Student: The target is an antitermination protein from Enterobacterales. Its site spans helices and loops, mixing nonpolar and charged side chains.

The target sequence: MHDMYEVLDRWGAWAAADNSGVDWQPIAAGFKGLLPHGKKIRLQCDDDEGIMIDGCVARLYKYKPDEYELIIAHFVIGISLRSIAKRRRCSDGTIRKQLQTALGFINGVMYMLK

The starting nanobody: QVQLVESGGGLVQPGGSLRLSCAASGFTLSDYIMIWVRQAPGKGPEWIAYIGRDLPYIRDDSTKGRFTISRDNAKNTLYLQMTSLKPEDTALYYCARINKVRIGSLYRGPGTQVTVSS

Predicted structure:
């Protein structure tokens, strides 16, 4: 389970990067520098893993839209969990618990695909 | 067909205010995560504001307290209200829709230029 945060961090960097080889819709112009970088250089997963995780995260939306938004806000946009908790008017512990639930769901879907 | 068109930019003096609009067509704005992003010359893009299904979030840095994101569901339009503008706010501003699937594919508009200069 501790590796799932690293897995999503690499996926989030991949999703935000403008150097993906994945064919995106024309109007979006892809990620060619559109989203800001974090303070740290983030390692990216490869395209095959990125596409797979992208599908798993999309499945989360159907069942847990608040957890889906947490994943996007934190791993793709780069908003801190503390800032998300503040805006949602809940404790840091509540957000971290929601994050662990979301990571467990994604891990379960990924395990089923193997 | 998804389309986003920004407007409301222009030349303004320091301390001034602008309201940017992002008109959406081909989808319902309130169903998606929407963001405002800006890019100044020679710098990377910078997200400024985020609105999910209902809760807004302004980036907790140089824009806090000066910028407000909102949307009008009847007009299917997203807004960025900017006040107390500074020369460092000079940039191309655009809105983007985060997709529910293929998250690496953002829909964005062509942007609207904001120039803060005396």

How are the designs judged?

Tutor: Every structure and binding verdict here comes from computation, not from experiment. Numbering runs sequentially along each chain, without an antibody scheme. Each design adds binder substitutions to the baseline, the best design so far.

Student: What do D31E in CDR1 and K100S and I103D in CDR3 do?

Tutor: By the model, they make binding less likely. Originally, binder I103 nestles against target W11, D54, V57 and I72, while K100 hydrogen-bonds to target Y61, which D31 grazes. The variant has no reliable pose, but aspartate plausibly suits a greasy pocket beside an acid poorly.

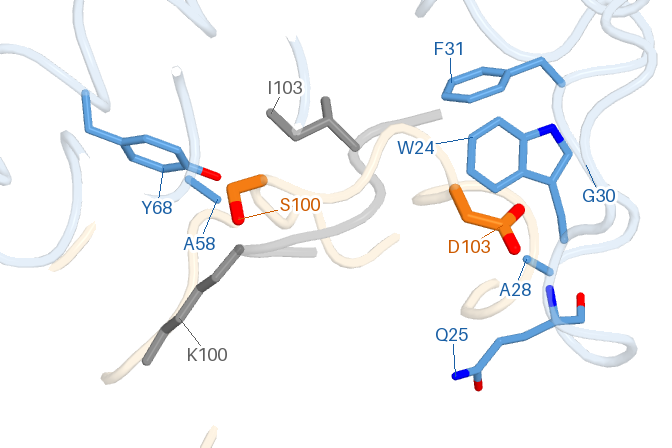
I103D and K100S overlaid on the earlier pose near target W24, F31 and Y68, with old side chains gray, new ones orange and target residues blue. Dashes in these pictures mark polar contacts in a single prediction; only those that persist from model to model count as bonds in the text.

Student: And R102I with S105I, both in CDR3?

Tutor: This design is less likely to bind, the model says. Both original residues lean on target W24, and R102's backbone hydrogen-bonds to target D54. Branched isoleucines might distort the loop, but their placement is uncertain.

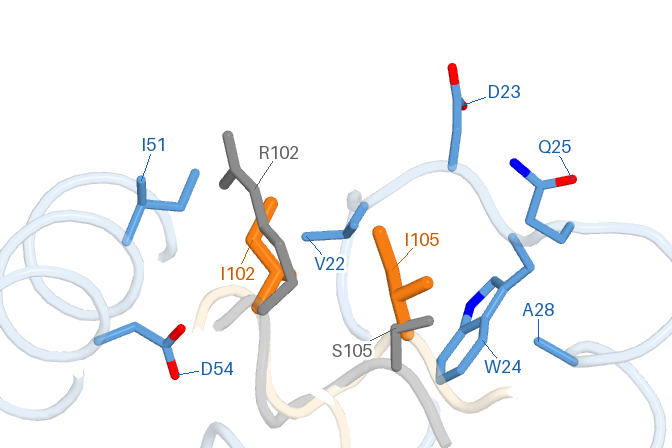
R102I and S105I near target V22, W24 and D54.

Student: What about I103W, S105I and Y107F?

Tutor: Predicted binding becomes much less likely, with no dependable pose. Tryptophan may overfill I103's pocket. Binder Y107 lies against target Q25 and I27 and hydrogen-bonds to Q25, so losing its hydroxyl could also matter.

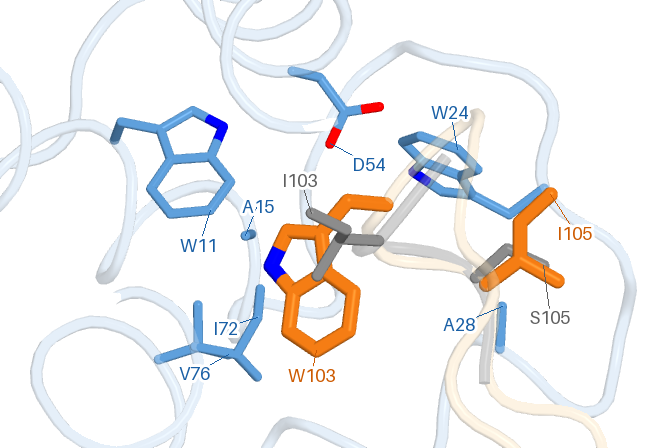
I103W and S105I near target W11, W24 and I72.

Student: In CDR2, how do Y50S and Y57S fare?

Tutor: The model rates the pair less likely to bind. Binder Y50 covers target A73 and I79, and Y57 covers target I79 and R87. Small, polar serines probably leave that surface exposed, though the new contacts are unresolved.

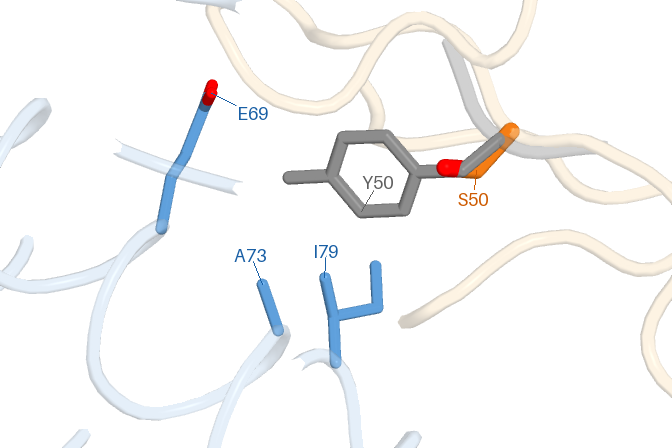
Y50S overlaid on the earlier pose beside target E69, A73 and I79.

Student: What happens with I58D in CDR2 plus Y107L?

Tutor: Binding is less likely, by the model. Binder I58 only brushes target R87, whereas leucine cannot reproduce Y107's side-chain hydrogen bond to target Q25. The variant cannot be placed confidently, and neither substitution is isolated.

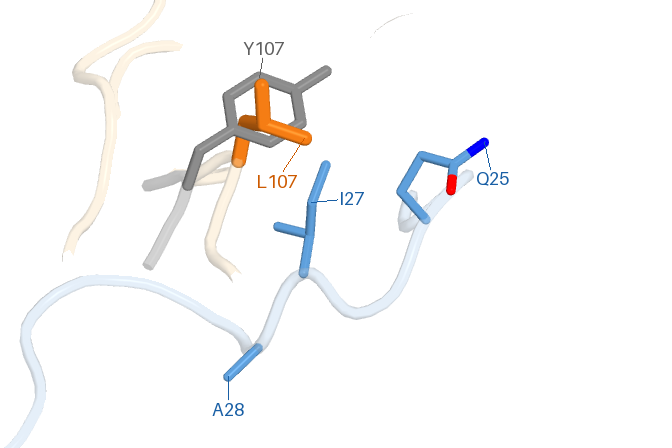
Y107L beside target Q25, I27 and A28.

Student: And Y50D with G104F?

Tutor: The design comes out much less likely to bind in the model, without a trustworthy pose. Aspartate would put charge against nonpolar target A73 and I79. CDR3's G104 sits close to target A15, W24 and F31, where a ring may not fit. The starting nanobody remains the baseline.

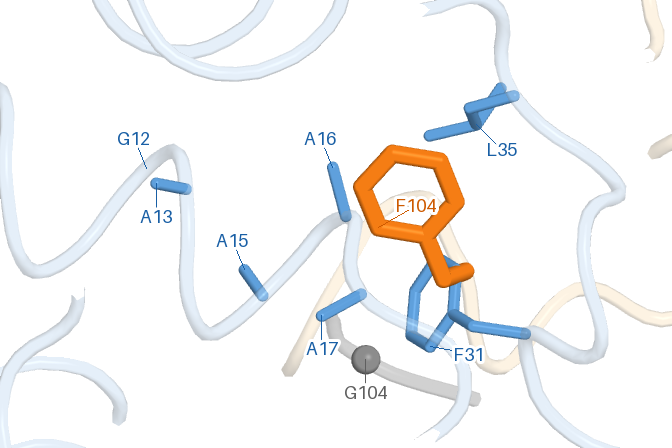
G104F overlaid on the earlier pose near target A15, F31 and L35.

Student: What comes of Y50V with K100R?

Tutor: The model finds this more likely to bind, so it becomes the baseline. Binder V50 keeps the contact with target I79 and trades A73 for I77, matching one aliphatic side chain to others. R100, like the lysine, rests on target Y61 and hydrogen-bonds to it. Either substitution could supply the gain.

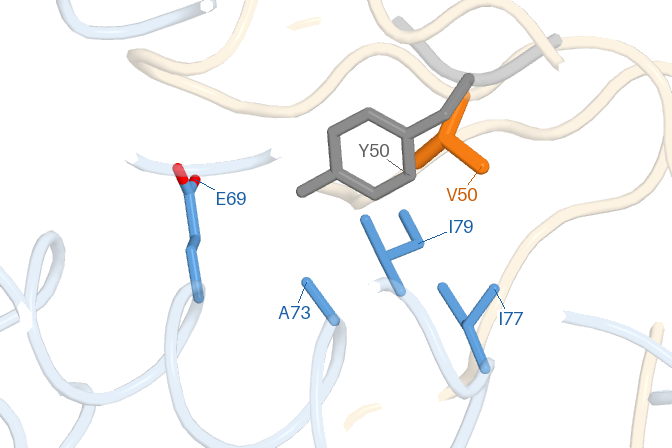
Y50V beside target A73, I77 and I79.

Student: How about V50I with I103L?

Tutor: Together they make binding less likely, by the model. I50 loses valine's contact with target I77 and only skims I79. L103 keeps the backbone hydrogen bond to target D54 but exchanges target V76 for Y68, which binder I33 also picks up. Shape apparently matters even among similarly greasy side chains.

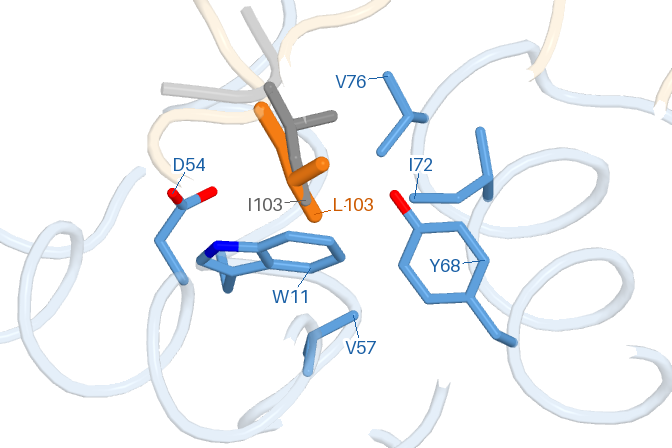
I103L among target W11, D54, Y68 and V76.

Student: And L55I with Y57E, in CDR2?

Tutor: The prediction is a design less likely to bind. Binder residue 55 shifts from target R88 to E69. Y57's packing against target R87 gives way to a backbone hydrogen bond, with no salt bridge from the glutamate. Losing the ring may be the cost.

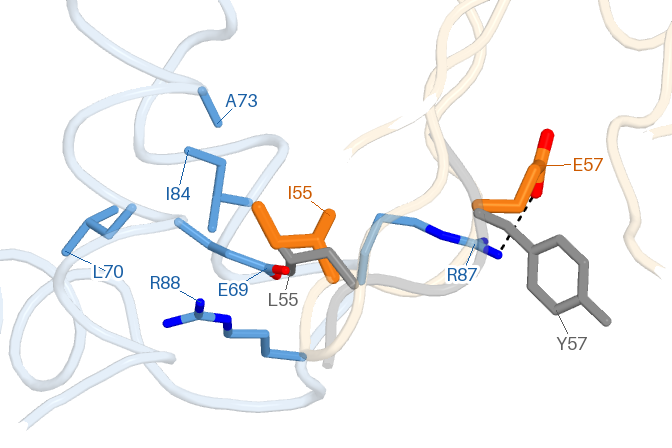
L55I and Y57E near target E69, R87 and R88.

Student: What if L55I comes with binder D54T?

Tutor: It is about as likely to bind, by the model, so the baseline stays. Threonine removes an acid near target D66 and hydrogen-bonds to target E69, while I55 reaches target R87 as well as R88. These contacts look helpful and don't explain the flat result.

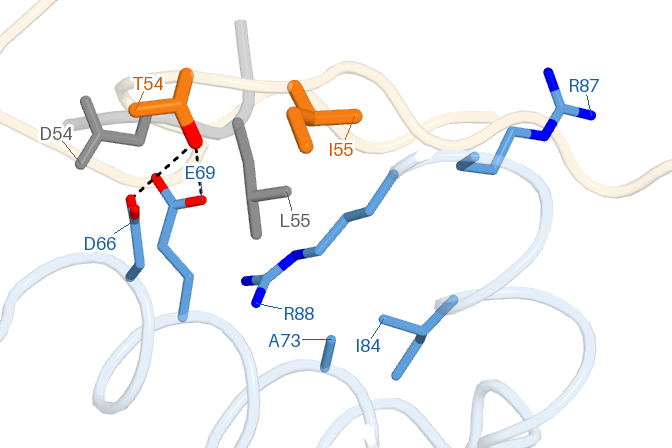
L55I and D54T near target D66, E69, R87 and R88.

Student: What do G52N and R59Y do in that loop?

Tutor: They leave it much less likely to bind, according to the model. Binder G52 hardly meets target E69, R59 has no stable partner, and the variant's pose is uncertain. Contacts don't explain the drop, though the loop may need glycine's flexibility.

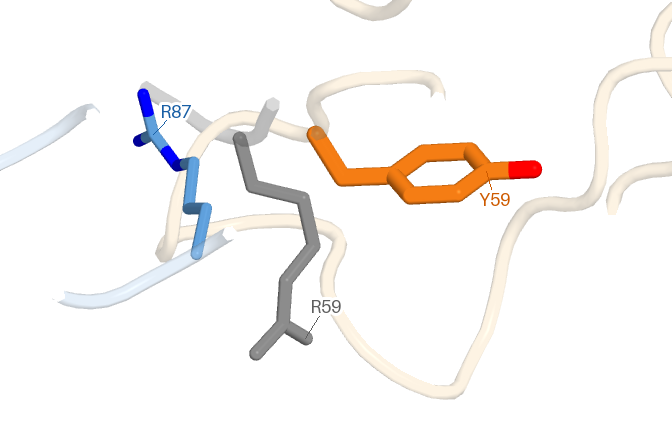
R59Y near target R87.

Student: How does I35V in CDR1 fare with L55H and S105Y?

Tutor: The modelled likelihood of binding is essentially unchanged, and none is kept. Histidine lies on target R88 as leucine does. Binder positions 35 and 105 make only glancing contacts before and after, and I103 loses target V76.

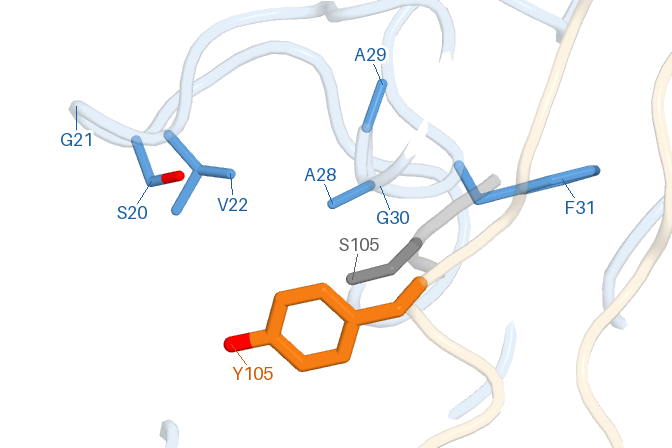
S105Y near target G21, V22 and A29.

Student: And V50W, V101R and L106Y?

Tutor: By the model, binding is much less likely, and no clear pose emerges. In the baseline, V50 fits against target I77 and I79, L106 against target F31, and V101 grazes target D54. All three replacements are larger, so crowding is a reasonable guess.

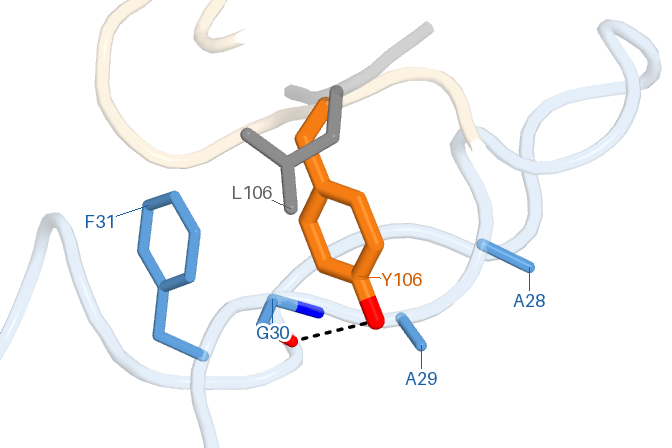
L106Y beside target A29, G30 and F31.

Student: What about V50Y, R100Y and I103P?

Tutor: That combination is less likely to bind, the model predicts. Y50 returns to target A73 and I79. Y100 touches target Y61 and Y68 but loses the hydrogen bond. P103 keeps only target D54 from the pocket and, lacking an amide hydrogen, loses its backbone bond there. Binder L106's new contacts with target G30 and L34 apparently don't compensate.

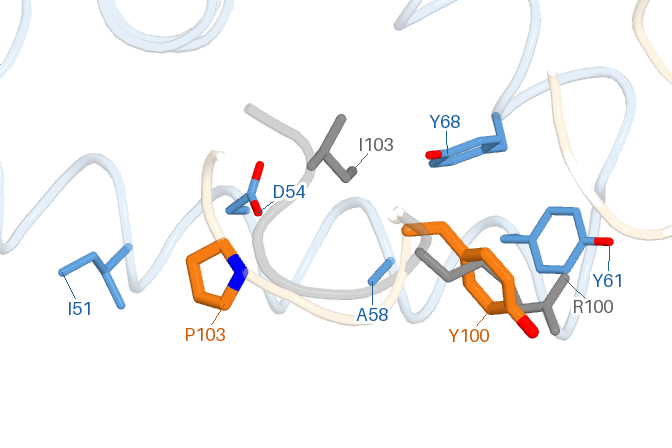
I103P and R100Y near target D54, Y61 and Y68, with the old binder overlaid on the new pose.

Student: What happens when D54T, L55I and I58D come together?

Tutor: The nanobody is more likely to bind, by the model, and all three join the baseline. D58 turns a faint contact with target R87 into packing and a salt bridge. I55 spans target R87 and R88, and T54 removes the charge near target D66 without finding a steady partner. Target E69 gains a salt bridge from binder R53 and a hydrogen bond from Y57. Since D54T with L55I is neutral, I58D appears decisive in this setting, although it doesn't yield a gain alongside Y107L.

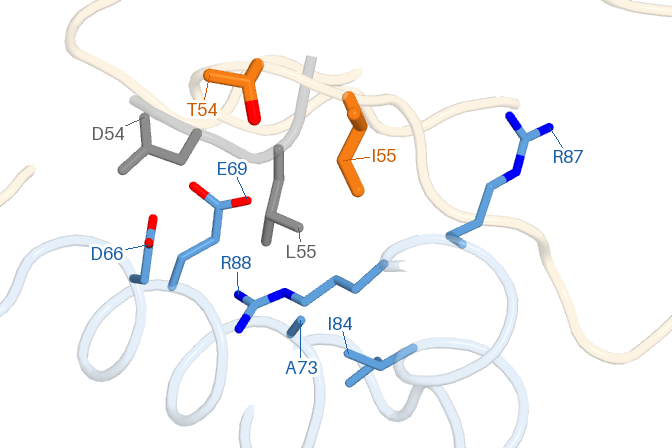
L55I and D54T beside target D66, E69, R87 and R88.

Student: And R59V with Y107M?

Tutor: The model makes binding about equally likely, so neither is carried forward. Binder R59's light touch on target P36 and Y107's packing on target I27 vanish, as do hydrogen bonds elsewhere to target L34 and S80. Those contacts seem dispensable here.

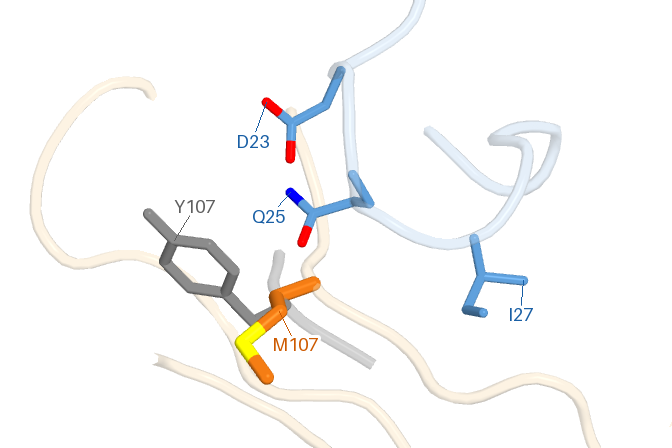
Y107M near target D23, Q25 and I27.

Student: What do I35L and CDR3's N99D do?

Tutor: They make binding more likely in the model, and both are kept. Their own contacts explain little: binder residue 35 loses a faint touch on target L34, and residue 99 still just brushes target Y68. Elsewhere, binder R102 gains a salt bridge with target D54, while P45, W47 and D60 lose contacts with target G33, L34 and S80. The benefit may be indirect, through CDR3's positioning.

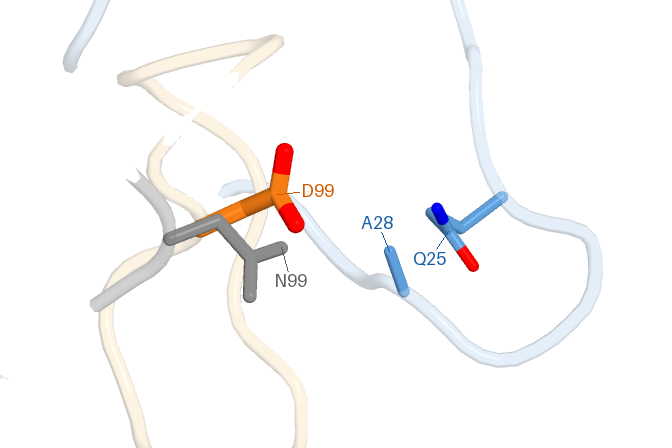
N99D near target Q25 and A28.

Student: Which design is best overall?

Tutor: The one carrying I35L, Y50V, D54T, L55I, I58D, N99D and K100R. By the model it is much more likely to bind than the start, with moderate confidence in its interface.

Its sequence: QVQLVESGGGLVQPGGSLRLSCAASGFTLSDYIMLWVRQAPGKGPEWIAVIGRTIPYDRDDSTKGRFTISRDNAKNTLYLQMTSLKPEDTALYYCARIDRVRIGSLYRGPGTQVTVSS

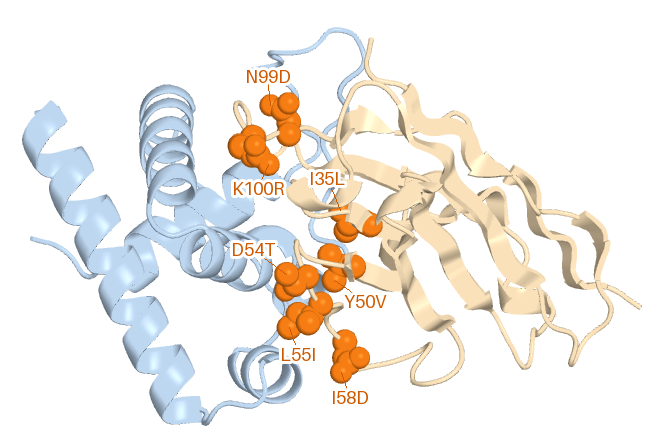
The whole final complex, with the target pale blue, the binder pale orange and substituted side chains as orange spheres.

Student: So what does this target want from a binder?

Tutor: In CDR3, the predictions favor isoleucine at 103 for the pocket lined by target W11, I72 and V76. They favor arginines at 100, hydrogen-bonding to target Y61, and at 102, lying on target W14 and W24 while pairing with target D54. Binder L106 covers target F31.

Around target I77 and I79, they favor nonpolar side chains: framework W47 and CDR3's I98, with a compact valine at 50. CDR2 complements the charged surface, with R53 pairing with target D66 and E69, D58 with target R87, and I55 and Y57 lying along target R87 and R88.

The predictions argue against charge, proline or extra bulk at binder 103, aspartate or tryptophan at 50, losing the ring at 57, and enlarging glycines 52 and 104. Those warnings are inferences, since each substitution arrives with others.